Side-chain changes in a minibinder against a Clostridia 4-fold beta flower protein

Target, the 4-fold beta flower protein from Clostridia: MVIYYNKRGKASVYFQNKHIFDLKGIPLAFVNNNAVYNLRGKHLGYFENGWIRDKYNRAVLYTDSYTGFGPVPPIHEIAPIPSIPAIPPIPPIPPIAPIPPVATSTWSTIDALEFFEQ

Starting binder, 68 residues: SDYEGMTIEELAEEIDRNPEKYPEKLQEEVRAVAAGRLVDGTPLTPEQREFFAEFARDFMAFIAAQRS

Computed backbone of the complex, before any changes:
């Protein structure tokens, strides 16, 4: 499991077994071919190099092992111990994600948890 | 294959040794899965057992990384 932090350095979600969960273990999204989809199969953004990015390839979340282009992340909190994941629903067949635009060094304007509610 | 990592039973043992380290909800869930059930008592399917086996390995790796 890998903890992802928002632009304020707060632990927000974790990734495990091709899925993204909130810290209470509620499934929010799934990952396929470096793309992030909500549980309904809507493309939300990109998943690569320790970043979760929006559809404009702006940073939403980061982890300790991030590489490549992006904003300089803050020093993050020590992540709390998250809950065990609920079993996620079988993901729908997702649409093919667009080729991402060139990554930027900017943060998304969308809040990290609001990003998964689209 | 049987030595590929931590088991859910080993995670339950860690929780029993250090119950204050883990949230109460996590403890209840892990103990149920270690007994072969969801929290509501429903028996695990083979797919669910594999899901939680993968969770246990990844979670123990996460805990180990935090301790170092």
């Amino acid at each position: 499991m890998v903890i992802y932090y928002n632009k304020r350095g707060k632990a927000s979600v974790y990734f495990q077994n091709k899925h993204i969960f909130d810290l209470k273990g509620i499934p929010l999204a799934f990952v396929n071919n470096n793309a992030v989809y909500n549980l309904r199969g809507k493309h939300l953004g990109y998943f690569e190099n320790g970043w979760i990015r929006d559809k404009y390839n702006r940073a939403v979340l980061y982890t300790d092992s991030y590489t490549g282009f992006g904003p300089v992340p803050p020093i993050h909190e020590i992540a709390p111990i998250p809950s065990i994941p609920a079993i996620p629903p079988i993901p729908p067949i997702p649409p093919i994600a667009p080729i991402p635009p060139v990554a930027t060094s900017t943060w998304s304007t969308i809040d990290a948890l609001e990003f998964f509610e689209q | 294959s049987d030595y590929e990592g931590m088991t859910i039973e080993e995670l339950a043992e860690e929780i029993d040794r250090n119950p204050e380290k883990y949230p109460e909800k996590l403890q209840e869930e892990v103990r149920a899965v270690a007994a072969g059930r969801l929290v509501d008592g429903t028996p695990l399917t083979p797919e669910q057992r594999e899901f939680f086996a993968e969770f246990a390995r990844d979670f123990m790796a996460f805990i180990a990384a935090q301790r170092s």

The site consists mainly of a target loop rich in proline and isoleucine, running from A79 to P88, together with M1 and the strand residues I3, Q16 and F21. It offers largely nonpolar side chains, with backbone groups available for hydrogen bonds. The binder meets it chiefly through helix 3, which presents Q48, F51, F52, F55, D58, F59, F62 and Q66. Helix 2 adds L26 and E29, and a loop adds P23.

All structures and outcomes described here are computed predictions, untested by experiment. Each variant is made from, and compared with, the reference, meaning the best design so far, initially the starting binder. Changes always refer to binder residues.

F55T replaces a helix 3 phenylalanine that lies against target M1, Q16, I84 and P85. It would seem that F55T leaves predicted affinity lower. The variant cannot be placed on the target with confidence, so its contacts are unknown. A small, polar threonine probably cannot span the space between the target's loop and strand as the ring does.

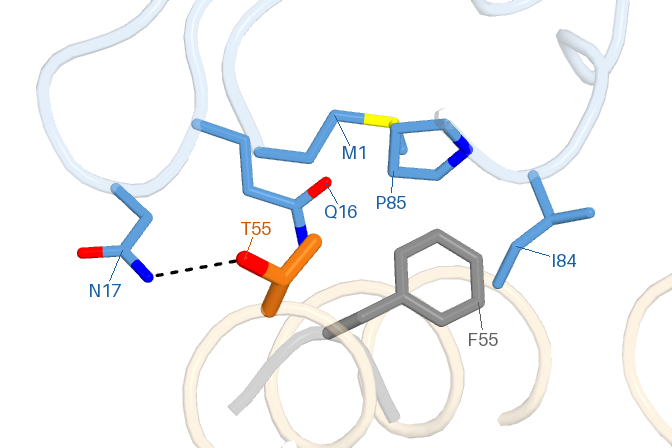
F55T beside target M1, Q16, I84 and P85, with the old side chain in gray, the new one in orange and target residues in blue. These views use one predicted model apiece and draw its polar contacts as dashes; a bond that most other predictions lack is treated as absent in the text.

F62W enlarges an aromatic residue further along helix 3 that contacts target M1 and I3. In the F62W variant, the binder's modelled hold on the target is much stronger. Tryptophan keeps both contacts and also reaches target I81 and P82, so its larger ring system likely covers nonpolar surface that phenylalanine leaves open. The gain comes even though binder F55 loses contact with target M1 and binder Q66 loses its hydrogen bond to the backbone of target A79. This variant becomes the reference.

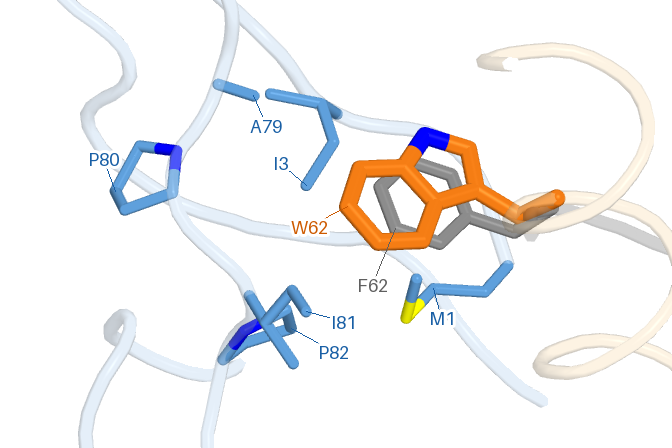
F62W with target M1, I3 and the loop segment from A79 to P82.

F51Y adds a hydroxyl to a helix 3 ring that, in the reference, rests on target P85, I87 and P88. According to the prediction, F51Y makes the binder better at holding the target. Tyrosine retains this packing and forms a hydrogen bond to the backbone of target A86. That bond is the likely source of the gain, since it adds a polar anchor without giving up the ring. F51Y joins F62W in the reference.

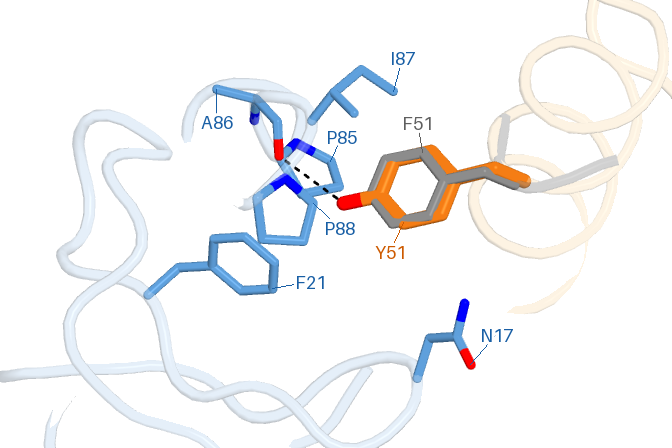
F51Y with target F21, P85, A86, I87 and P88.

D58F puts an aromatic ring in place of a helix 3 aspartate that touches target M1 and Q16 and hydrogen bonds to the latter. The model suggests that D58F leaves affinity far lower than before. Phenylalanine still meets M1 but has no interaction with Q16. This position appears to need a polar partner for the glutamine more than it needs extra hydrophobic surface, and D58 is kept.

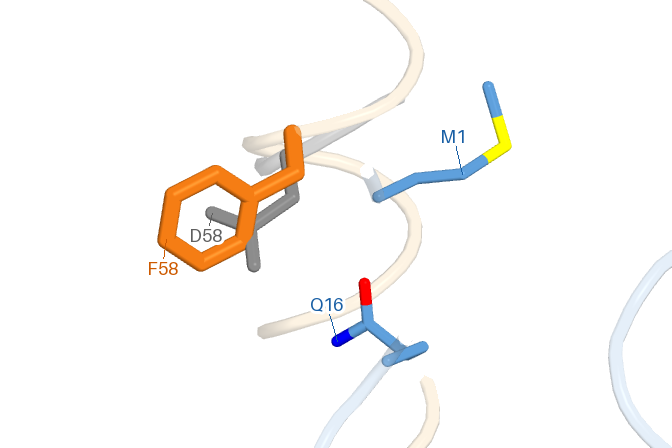
D58F next to target M1 and Q16.

L26S shortens a helix 2 leucine that, in the current reference, sits against target S83. What L26S is predicted to do to binding is weaken it greatly. No reliable bound arrangement emerges. Although its neighbour on the target is polar, leucine may supply bulk that seats helix 2 against the loop, or it may support the binder's own fold.

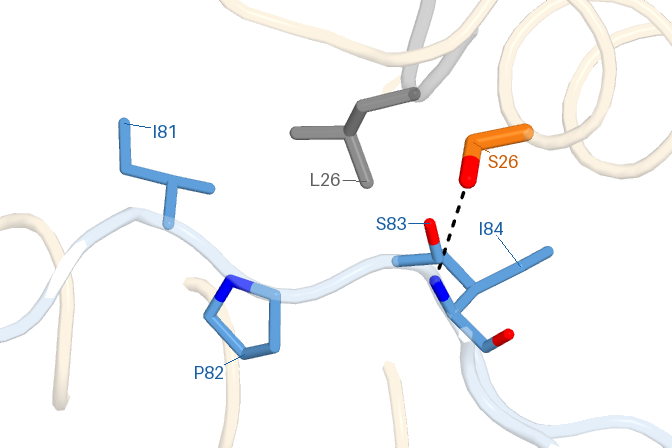
L26S alongside target I81, P82, S83 and I84.

W62F restores the original phenylalanine in place of the tryptophan that contacts target M1, I3, I81 and P82, with Y51 still present. Compared with the reference, the binder carrying W62F shows a large loss of computed affinity. The smaller ring touches M1, I3 and P82 but misses I81. Binder F55 regains target M1, and binder Q66 regains its bond to the target A79 backbone, yet these do not compensate. Tryptophan is thus favored with either F51 or Y51, plausibly for its reach to I81, and it stays.

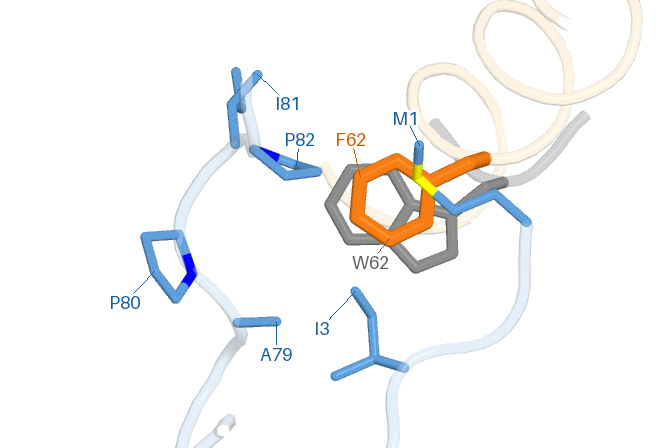
W62F among target M1, I3, I81 and P82.

E54Y alters a helix 3 glutamate at the edge of the interface, which only grazes target Q16 and N17. It would seem from the prediction that E54Y leaves affinity much lower. Tyrosine makes only marginal contact with Q16, while binder L26 picks up target I84. These small shifts do not explain the size of the loss, though the ring evidently finds little target surface to cover.

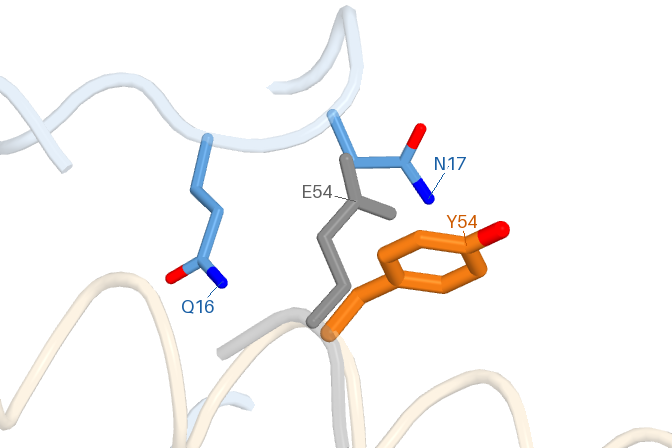
E54Y near target Q16 and N17.

F55T is now made in the reference containing Y51 and W62, where F55 contacts target Q16, I84 and P85. In this variant, the binder's predicted hold on the target is far weaker, and its placement is again uncertain. The changes on either side along helix 3 apparently do not make the central ring dispensable.

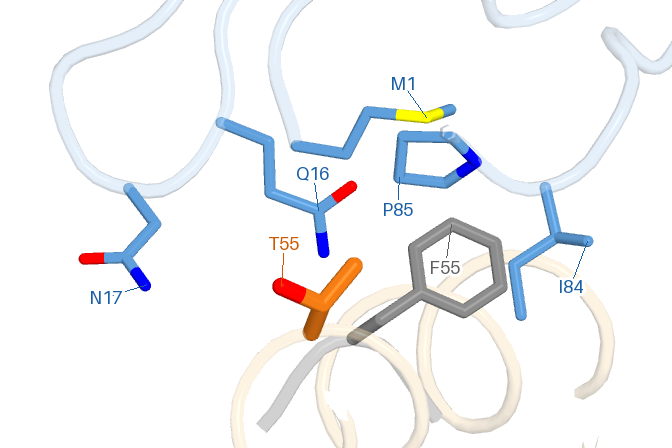
F55T in the Y51 and W62 background, with target M1, Q16, N17, I84 and P85.

E29K reverses the charge of a helix 2 glutamate that lies against target I84 and hydrogen bonds to its backbone. According to the prediction, E29K makes the binder much worse at holding the target. There is no dependable model of the complex. Glutamate can accept a hydrogen bond from a backbone NH group and lysine cannot, so the change may remove an anchor on the loop.

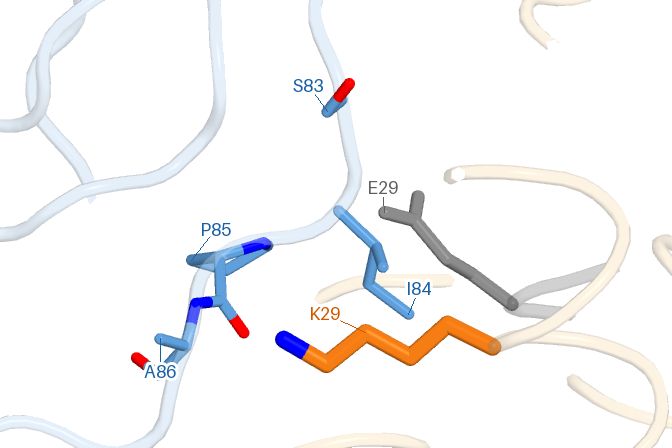
E29K with target S83, I84, P85 and A86.

E29Q replaces the same glutamate, the partner of target I84, with a neutral amide of similar shape. The model suggests that E29Q leaves affinity far lower than before. Glutamine keeps both the packing and the backbone hydrogen bond, so the contacts alone do not account for the result. Taken with E29K, it suggests that the negative charge matters, perhaps because a carboxylate is the stronger acceptor.

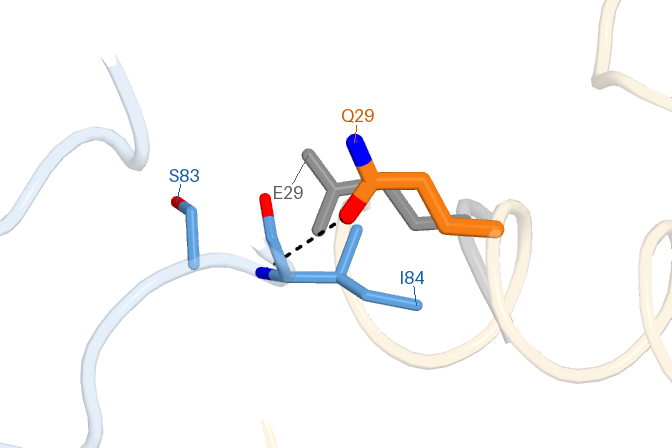
E29Q beside target S83 and I84.

K25W places a bulky aromatic on helix 2, where the lysine only brushes target K24 and S83. What K25W does to modelled binding is weaken it sharply. The variant has no well-defined position on the target, and the slight original contacts offer little explanation. Tryptophan may be hard to accommodate at a rim position that suits a flexible, charged side chain.

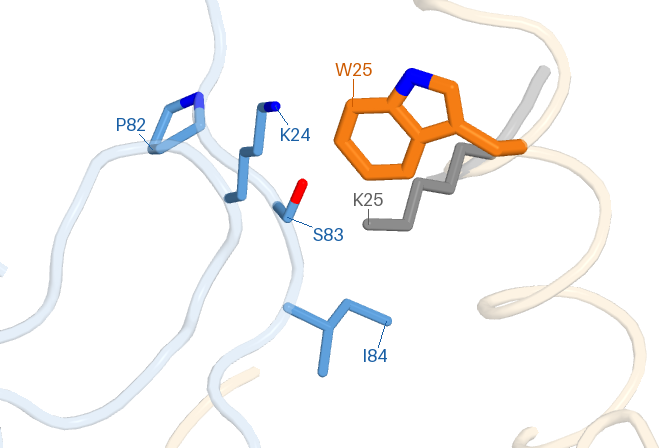
K25W with target K24, P82, S83 and I84.

P23A changes the binder's loop proline, which rests against target I81. Relative to the reference, the binder carrying P23A shows a large drop in predicted affinity. Its bound geometry is uncertain. Proline both offers a compact nonpolar surface and restricts the backbone, so alanine could reduce contact with I81 and loosen the loop leading into helix 2.

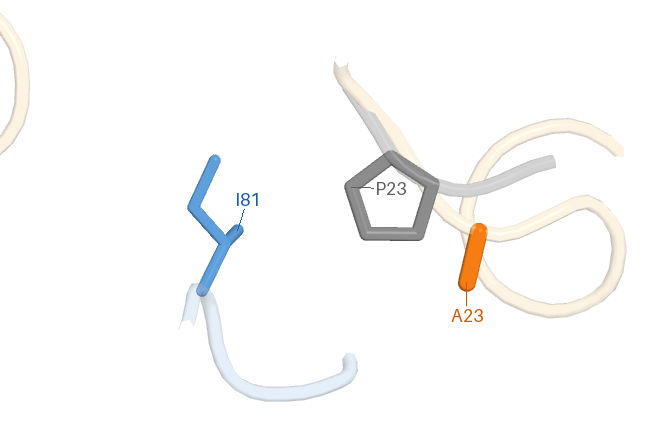
P23A next to target I81.

L26E introduces a negative charge at the helix 2 leucine adjoining target S83. It would seem that L26E leaves computed affinity much lower, and no trustworthy complex results. Serine and glutamate differ in size and charge but both fare poorly here, which points to the nonpolar character of leucine as the useful property.

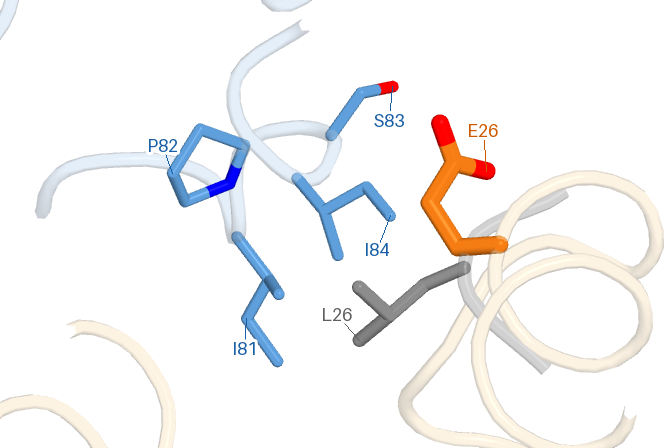
L26E laid onto the reference pose, with target I81, P82, S83 and I84.

Y51W enlarges the helix 3 tyrosine that covers target P85, I87 and P88 and bonds to the backbone of A86. In the Y51W variant, the binder's hold on the target is predicted to be weaker. Tryptophan keeps the packing, extends to target N17 and F21, and hydrogen bonds to the backbone of P85 instead of A86. Broader contact is therefore not enough. The tyrosine hydroxyl may match the loop's geometry better than the indole NH does, and Y51 is retained.

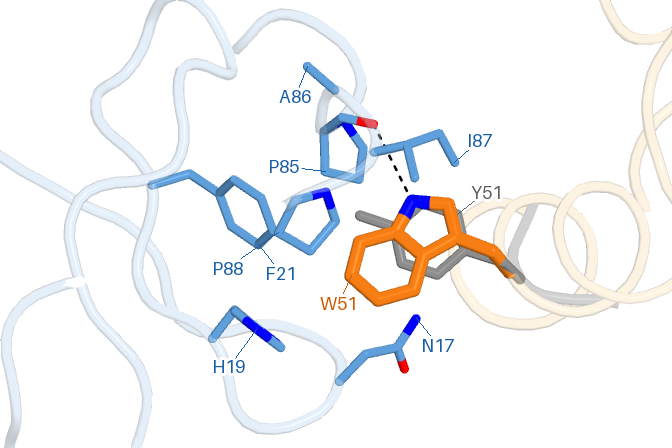
Y51W with target N17, F21 and the loop segment from P85 to P88.

P23F substitutes a large aromatic for the loop proline that touches target I81. According to the prediction, P23F makes the binder far worse at holding the target. The variant's contacts cannot be assigned with confidence. Since a smaller and a larger nonpolar residue both lose heavily, the backbone shape imposed by proline probably matters more than hydrophobicity alone.

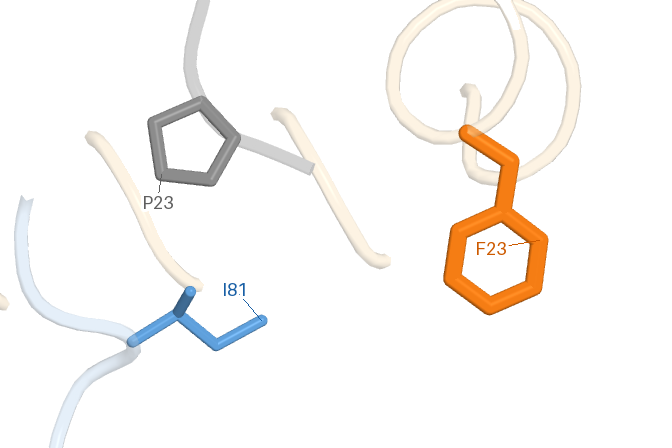
P23F superimposed on the reference pose, beside target I81.

F52L exchanges a helix 3 ring in contact with target I84 and I87 for a smaller aliphatic side chain. The model suggests that F52L leaves affinity much lower than before. Leucine keeps only I87, and its neighbours are affected too: binder Y51 loses target P85 and the bond to the A86 backbone, and binder F55 loses target I84. A new hydrogen bond from binder K25 to target S83 and contact between binder L26 and target I84 do not offset this. F52 appears to help hold the whole aromatic face in register with the loop.

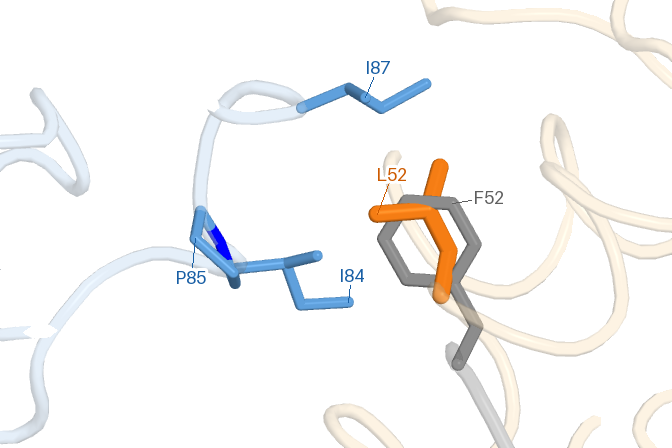
F52L with target I84, P85 and I87.

F55K places a long, charged side chain where phenylalanine meets target Q16, I84 and P85. The expected effect of F55K on binding is to weaken it severely. As with threonine, no convincing bound structure is obtained. Lysine has the length that threonine lacks, but neither offers a flat nonpolar face, and a charge beside isoleucine and proline is probably costly to bury.

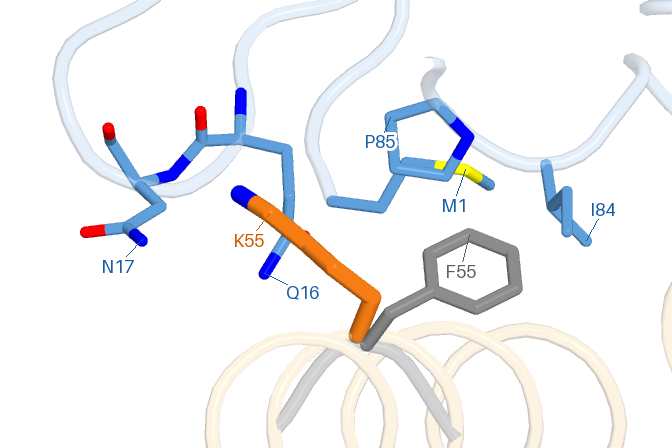
F55K laid onto the reference pose, with target M1, Q16, N17, I84 and P85.

E54Q removes the charge from the helix 3 glutamate that lightly touches target Q16 and N17, while preserving its size. In comparison to the reference, the binder carrying E54Q shows a gain in predicted affinity. Glutamine only skims Q16, so its direct contacts do not explain the improvement. Loss of charge cannot be the whole reason, because tyrosine is also neutral and fares much worse. A flexible, uncharged amide may simply suit this polar edge. The variant becomes the reference.

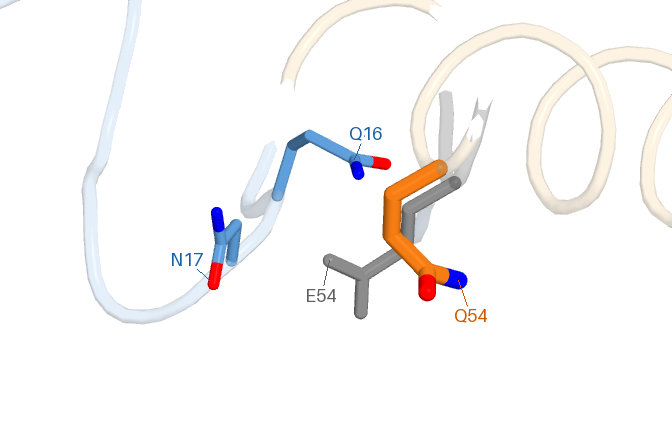
E54Q beside target Q16 and N17.

The best design overall is F51Y+E54Q+F62W, with the sequence: SDYEGMTIEELAEEIDRNPEKYPEKLQEEVRAVAAGRLVDGTPLTPEQREYFAQFARDFMAWIAAQRS

Its predicted binding is far better than that of the starting binder, and its interface is modelled with confidence. In this complex, binder Y51 hydrogen bonds to the backbone of both target P85 and A86, and binder E29 bonds to target S83 as well as to the I84 backbone. Binder P23, F59, W62 and I63 gather around target I81, while Q48, Y51 and F52 meet target I87.

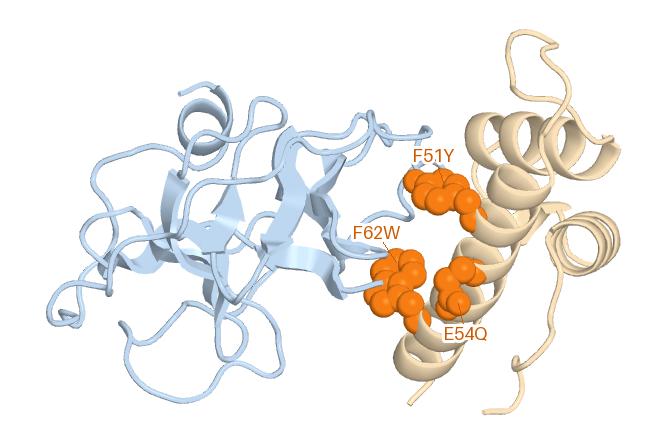
The whole final complex, with the target in pale blue, the binder in pale orange and the side chains changed by F51Y+E54Q+F62W as orange spheres.

For this target, the predictions favor an aromatic helix face laid along the proline- and isoleucine-rich loop, with each ring matched to its place. Binder position 62 does best with tryptophan, which spans target M1, I3, I81 and P82. Position 51 prefers tyrosine, which combines packing with hydrogen bonding to the loop backbone, and positions 52 and 55 favor phenylalanine. Around this core, the favored polar residues are glutamate at 29, facing the target I84 backbone, aspartate at 58, facing target Q16, and glutamine at the edge position 54. Proline at 23 and leucine at 26 are worth keeping despite their modest direct contact. Binder Q48, F59 and I63 also line the interface, but no variant tests them.

The predictions disfavor shrinking the rings at 52 and 62, placing polar or charged residues at 26 or 55, replacing the proline at 23, and neutralizing or reversing the charge at 29. They also disfavor aromatics at the polar positions 25, 54 and 58, and tryptophan in place of tyrosine at 51. Added bulk appears to help only where it reaches more nonpolar target surface while preserving the interactions that the position already makes.